The target is a YopX protein domain-containing protein from Clostridium.

Target sequence: MISFKTMWEDVSGLITREEIDDIEIIEKYKDGFVVRHSEGNCFVNKNDFIDVWCNILYFKEMPKNQIFNGPRESFKYVYAVMKNLPYIKDNAEVIRLVE

Starting nanobody, numbered sequentially rather than by an antibody scheme: QVQLQESGGGLVQPGGSLRLSCAASGFTDDDYLEYWVRQAPEKGLEWVSTIMPFSRITYYKDSVKGRFTVSRDNAKNTLYLQMNSLKPEDAAQYYCAKDNIEDLLRSPDGVDADYRGQGTQVTVSS

A model of the two together, with the target as the first chain:
Amino acid sequence: MISFKTMWEDVSGLITREEIDDIEIIEKYKDGFVVRHSEGNCFVNKNDFIDVWCNILYFKEMPKNQIFNGPRESFKYVYAVMKNLPYIKDNAEVIRLVE
Amino acid sequence: QVQLQESGGGLVQPGGSLRLSCAASGFTDDDYLEYWVRQAPEKGLEWVSTIMPFSRITYYKDSVKGRFTVSRDNAKNTLYLQMNSLKPEDAAQYYCAKDNIEDLLRSPDGVDADYRGQGTQVTVSS
Repeated sequence: MISFKTMWEDVSGLITREEIDDIEIIEKYKDGFVVRHSEGNCFVNKNDFIDVWCNILYFKEMPKNQIFNGPRESFKYVYAVMKNLPYIKDNAEVIRLVE
Repeated sequence: QVQLQESGGGLVQPGGSLRLSCAASGFTDDDYLEYWVRQAPEKGLEWVSTIMPFSRITYYKDSVKGRFTVSRDNAKNTLYLQMNSLKPEDAAQYYCAKDNIEDLLRSPDGVDADYRGQGTQVTVSS
């Protein structure tokens, strides 16, 4: 199906084409990007995407409770990006891989 | 040259405990998903447990939840599986495995693992 490497390349494309509405990305690096935040800018690491991607592979979906109330504050920014990917289905409760 | 070496297996009675270790050497990159699989005689490989590489969120096969705990010691580059309340159905050859995360396409099951050790035997007497 889709590898993490391909997904990460697709994320880079979304950022370059400015196709991410919910967050303001102010700087892009090979291993992450910087998001403007009211309490200071936040670096979102490629590693955060690895963790979320692996979770989705295990369960085919990831609960939004785990994204917003989970172990990493950055997961909400990962979600804001990933929901724009064509193979990610986003609904009120979860994100998941489409068939 | 890279190596995975499992240890800590043995013979225990039902209800007993064992702690498996998987020492990794020669790996130059940290971008691997690490997990435990097992194989009982005349059965296929069965996924047991995984630990996420950065968040350290852990996942378990339903039949081992609450009894097994996976963990990692980064300084020793060693993956552990603490097995409590062992049952006869847990008897198997246990393997640790590492899959390259950038090429990961599906849930790790150990069949096509990028790296897998020789295994360590767990035997539970009845």

All structures and binding effects here are computed; none is measured.

The first mutant combines F54Y in CDR2 with L105T in CDR3. Phe54 rests against the target's Asn47 and Ile50, its backbone hydrogen-bonded to Arg72, while Leu105 touches target Ser3. Under these mutations, the predicted interface is neither stronger nor weaker, so the starting design remains the parent. Tyr54 keeps the packing but loses the hydrogen bond, and Thr105 meets target Met1 instead, apparently an even trade.

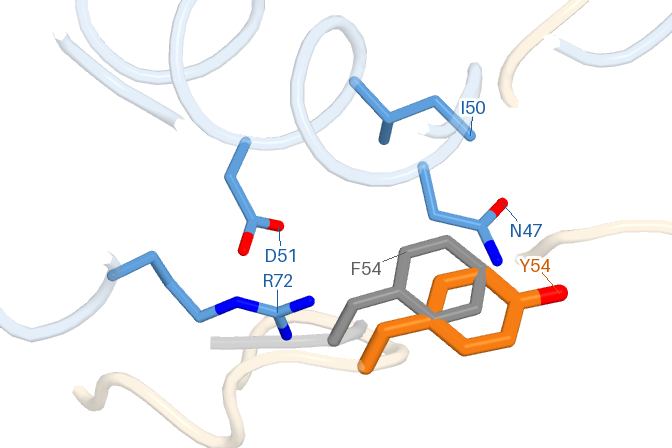
F54Y beside target Asn47, Ile50, Asp51 and Arg72, with the old side chain gray, the new one orange and target residues blue. Only one of the repeated predictions is pictured each time, with dashes for its possible hydrogen bonds; some don't hold up in repeat predictions, and the text doesn't count them.

P108Y replaces a CDR3 proline lying against target Tyr58. This binder is predicted to be comparable to the parent and is not kept. Tyr108 reaches target Phe59 as well, and binder Asp99 gains a hydrogen bond to Tyr58, but binder Trp47 and Thr50 let go of that ring, which may cancel the gain.

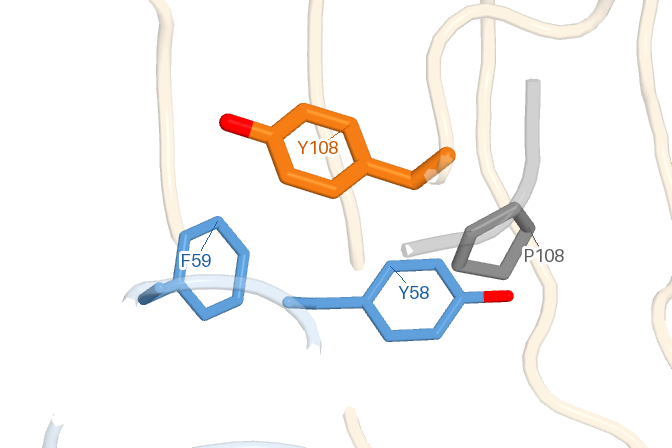
P108Y with target Tyr58 and Phe59.

P53N changes a CDR2 proline that only grazes target Ile50 and Asp51. The prediction flags it as probably far looser than the parent. No reliable pose emerges, but with so little contact to lose, the proline may matter mainly for shaping the loop.

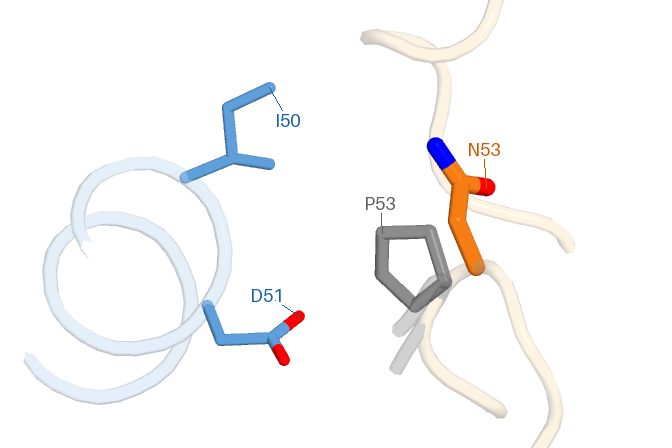
P53N superposed on the parent's pose, near target Ile50 and Asp51.

Y59V removes a CDR2 tyrosine that hydrogen-bonds to target Asn55 and packs against both it and Phe59. The modelled interface is about as strong as before, and the parent stays. Valine gives up Asn55 but still touches Phe59, suggesting that the polar contact is dispensable here.

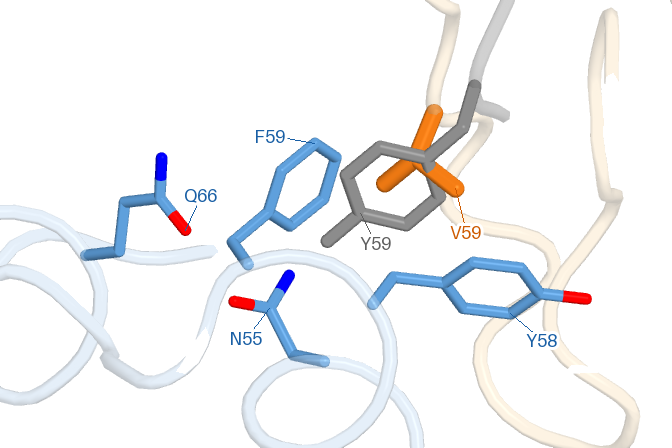
Y59V among target Asn55, Tyr58, Phe59 and Gln66.

M52Y in CDR2 comes with I101F in CDR3. Met52 lies across target Asp51, Cys54 and Tyr58, and Ile101 against target Ile50. The binder with both is a weaker predicted hit than the parent. Its placement is uncertain; one or both rings may be too bulky against this helix.

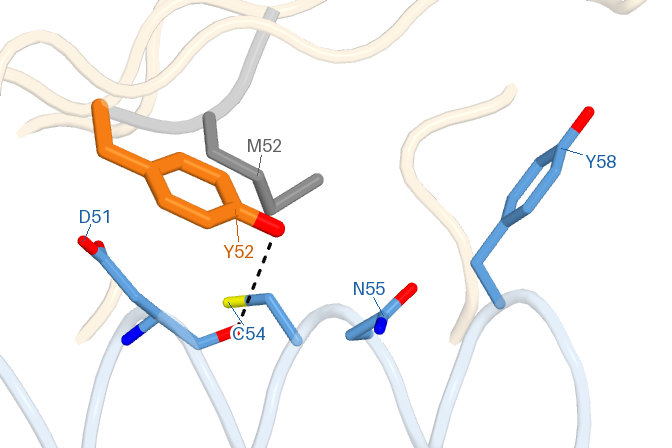
M52Y with target Asp51, Cys54, Asn55 and Tyr58.

S55K alters a CDR2 serine that hydrogen-bonds to target Asp51 through both backbone and side chain. It is flagged as probably looser than the parent. Lysine might seem a natural partner for aspartate, but a short hydroxyl plausibly fits better, though there is no dependable pose to check.

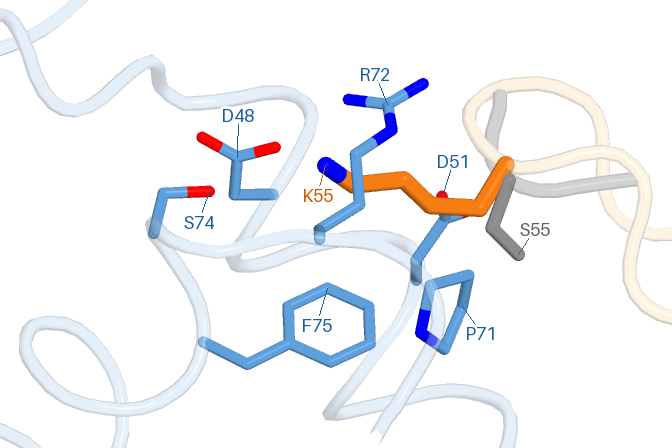
S55K overlaid on the parent's pose, near target Asp51, Arg72 and Phe75.

F54Y now comes with L105P. Again, Phe54 contacts target Asn47, Ile50 and Arg72, and Leu105 touches target Ser3. Under this pair, the interface is predicted to become far stronger, and the mutant becomes the parent. The Tyr54 backbone bonds to target Asp51 instead of Arg72, Pro105 meets target Met1, and binder Asp31 settles against target Ile50. Only position 105 differs from the first mutant, so proline makes the difference, perhaps by stiffening CDR3. Whether it needs Tyr54 is untested.

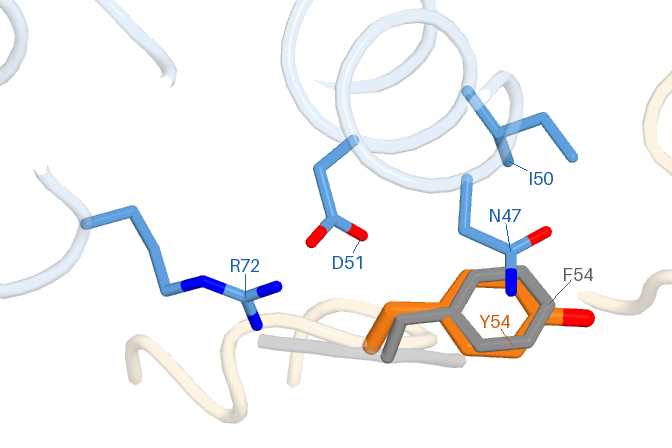
F54Y near target Asn47, Ile50, Asp51 and Arg72.

P53H and P105L replace prolines that now touch target Cys54 and Met1, respectively. This binder is expected to be a far weaker hit than the parent. It cannot be placed with confidence; either loop may have lost a useful restraint.

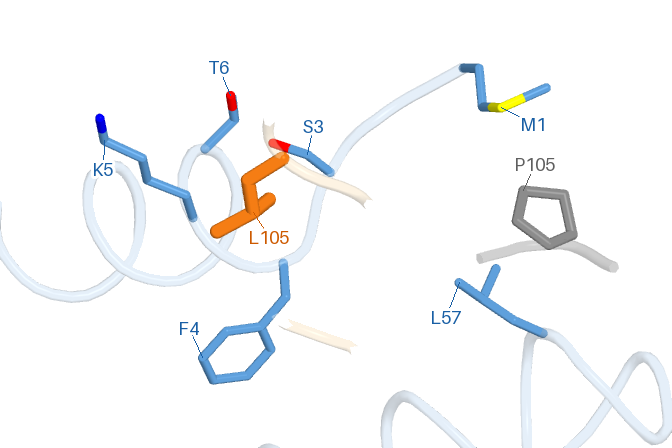
P105L superposed on the parent's pose, near target Met1, Ser3 and Leu57.

R56G in CDR2 and G110R in CDR3 change residues with no persistent target contact. The pair is flagged as probably tighter than the parent, and both are carried forward. Gly56 only brushes target Asp51 and Arg110 finds no steady partner, so their own contacts do not explain the gain. It may be indirect: binder Trp47 and Arg106 now meet target Tyr58, and Pro108 reaches target Phe59.

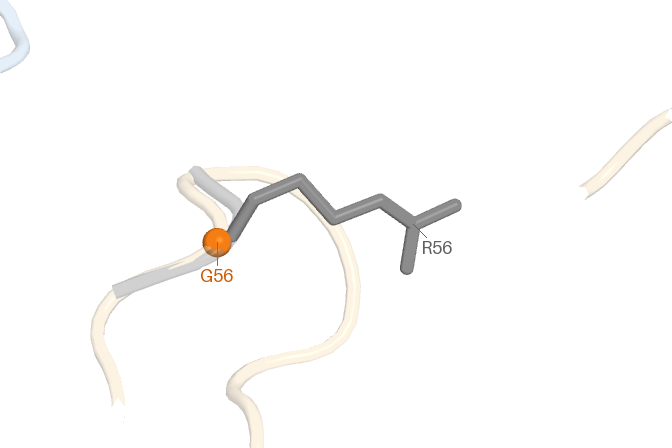
R56G, with no target residue near enough to draw.

P53H is tried alone, at the proline resting on target Cys54. Under this mutation, the computed interface becomes far weaker. His53 leaves Cys54 and scarcely reaches target Asp51, while binder Asp31, Trp47 and Ile57 lose contacts. As with asparagine, the likely problem is losing a compact ring that sets the shape of CDR2.

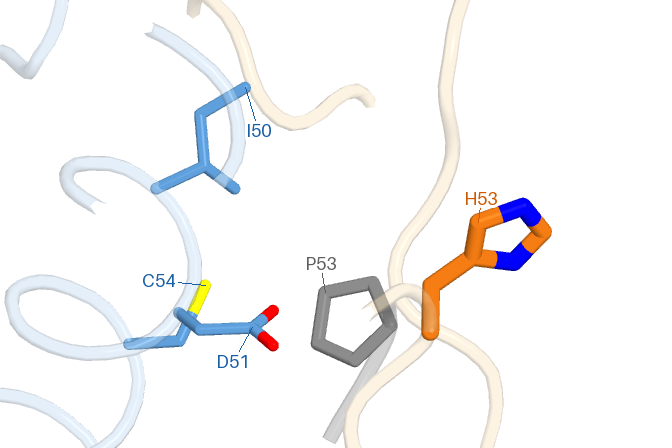
P53H with target Ile50, Asp51 and Cys54.

P108F replaces the proline now lying against target Tyr58 and Phe59. The resulting binder is a stronger predicted hit and becomes the parent. Phe108 spans target Met1, Leu57 and Tyr58, and binder Asp99 and Ile101 also engage Tyr58. The ring probably covers this hydrophobic patch better. Tyrosine brought no gain here, but in a different parent, so either its hydroxyl or its surroundings could be responsible.

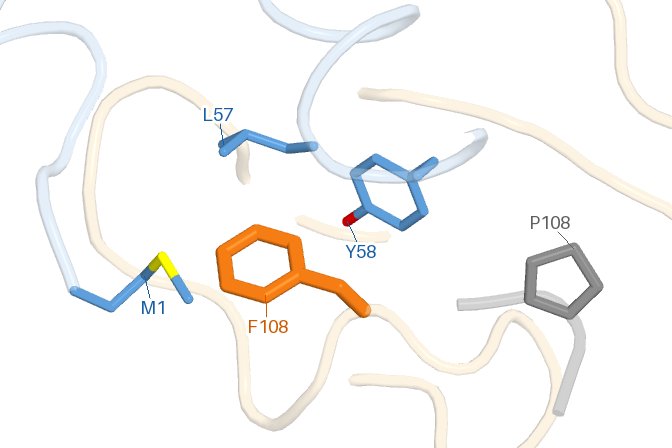
P108F with target Met1, Leu57 and Tyr58, the old binder superposed on the new pose.

E102R and R110D reverse two CDR3 charges. Glu102 pairs backbone to backbone with target Lys5, while Arg110, in this parent, lies along target Tyr58 and Phe59 and hydrogen-bonds to the Tyr58 backbone. The mutant is flagged as probably far looser. Arg102 merely grazes target Ser3, and Asp110 holds no steady contact. Repulsion near Lys5 and the loss of arginine's reach at 110 could both contribute.

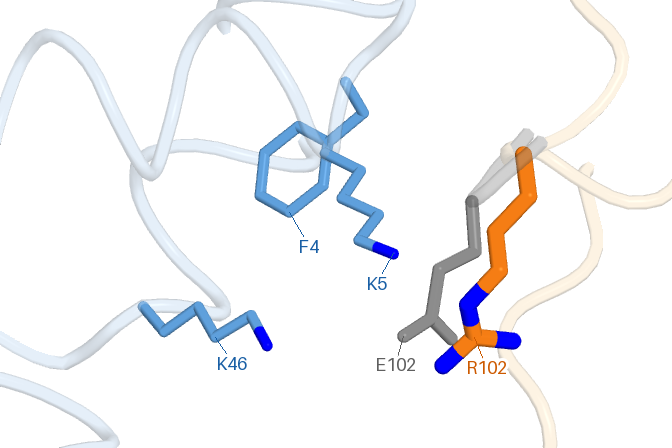
E102R with target Phe4, Lys5 and Lys46.

R110P changes only the arginine lying on target Tyr58 and Phe59. The interface is predicted to weaken. Pro110 makes no lasting contact, and binder Ile101 and Phe108 lose target Tyr58 and Met1, respectively. Like aspartate, proline presumably cannot replace a long side chain that both packs and donates a hydrogen bond.

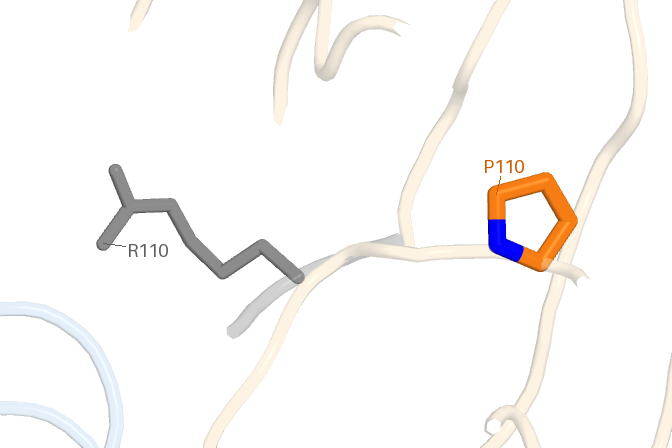
R110P, the old binder superposed on the new pose, with no target residue near enough to draw.

D31E in CDR1 accompanies F108E. Asp31 touches target Ile50, and Phe108 covers target Met1, Leu57 and Tyr58. This binder is modelled as a weaker hit than the parent. Glu31 keeps Ile50, whereas Glu108 leaves the patch and just brushes target Lys60. A carboxylate's poor match to that nonpolar surface is a plausible cause, though the mutations are not separated.

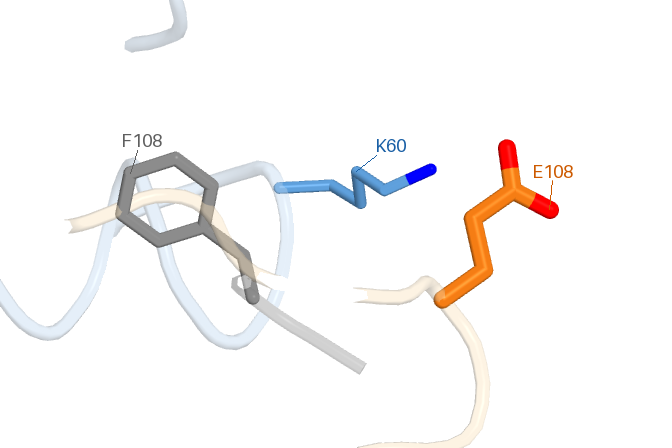
F108E near target Lys60, the old binder overlaid on the new pose.

S55L is paired with R110V. Ser55 hydrogen-bonds to target Asp51 and touches Phe75, while Arg110 holds target Tyr58 and Phe59. The prediction flags the pair as probably far looser than the parent. Leu55 keeps the backbone bond and packs against target Arg72 and Phe75, but has no hydroxyl for Asp51, and Val110 disengages. Both sites lose a side-chain hydrogen bond, so both may share the cost.

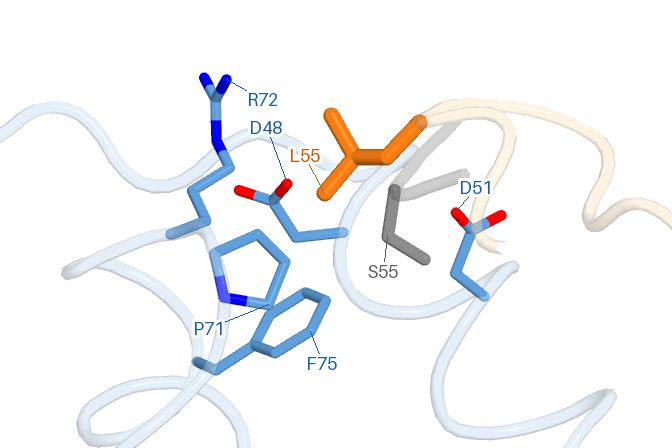
S55L among target Asp51, Pro71, Arg72 and Phe75.

D31K reverses the charge of the CDR1 aspartate resting on target Ile50. Under it, the interface is expected to become far weaker. Lys31 still touches Ile50 but brings its positive charge close to target Lys46, making repulsion the likely explanation.

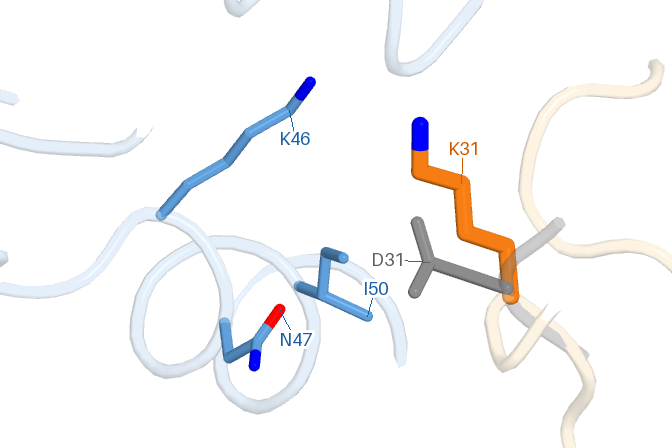
D31K with target Lys46, Asn47 and Ile50.

D99E and F108P both fall in CDR3, where Asp99 hydrogen-bonds to target Tyr58 and Phe108 lies over target Met1, Leu57 and Tyr58. The binder with both is a weaker predicted hit than the parent. Glu99 loses its hold on Tyr58, and Pro108 returns to target Tyr58 and Phe59. This fits the earlier preference for phenylalanine over proline, though the longer acid may also cost something.

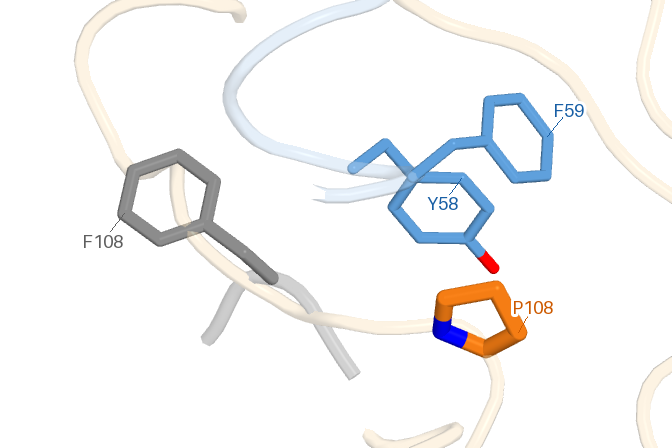
F108P with target Tyr58 and Phe59, the old binder superposed on the new pose.

The best design carries F54Y, R56G, L105P, P108F and G110R. Its interface is confidently modelled, and it is predicted to bind far better than the start.

Final sequence: QVQLQESGGGLVQPGGSLRLSCAASGFTDDDYLEYWVRQAPEKGLEWVSTIMPYSGITYYKDSVKGRFTVSRDNAKNTLYLQMNSLKPEDAAQYYCAKDNIEDLPRSFDRVDADYRGQGTQVTVSS

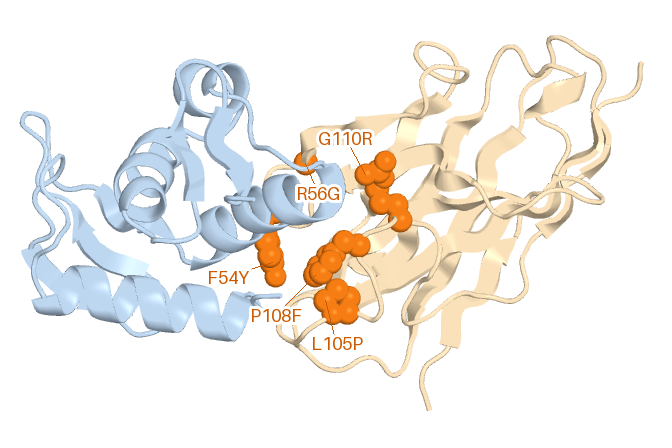
The final complex, with the target pale blue, the binder pale orange and side chains that differ from the start as orange spheres.

The predictions favor a binder that covers the target helix from Lys46 to Phe59 and reaches the nearby N-terminus. In CDR2, they favor proline at 53 and a small hydrogen-bonding serine at 55 for target Asp51, alongside an aromatic ring at 54 and methionine at 52. Binder position 59 tolerates valine. In CDR3, they favor proline at 105, at least with Tyr54, then phenylalanine at 108 for the target's hydrophobic Met1, Leu57 and Tyr58 patch, and arginine at 110 for the Tyr58 backbone. Binder Asp99 and Ile101 also gather around Tyr58, while the Glu102 backbone pairs with target Lys5.

The same predictions argue against replacing binder Pro53, putting a long side chain at 55, shortening Arg110, or placing a positive charge at 31 beside target Lys46. Aromatic bulk at 52 and 101, arginine at 102 and an acid at 108 also look unfavorable, though that evidence comes only from paired mutations.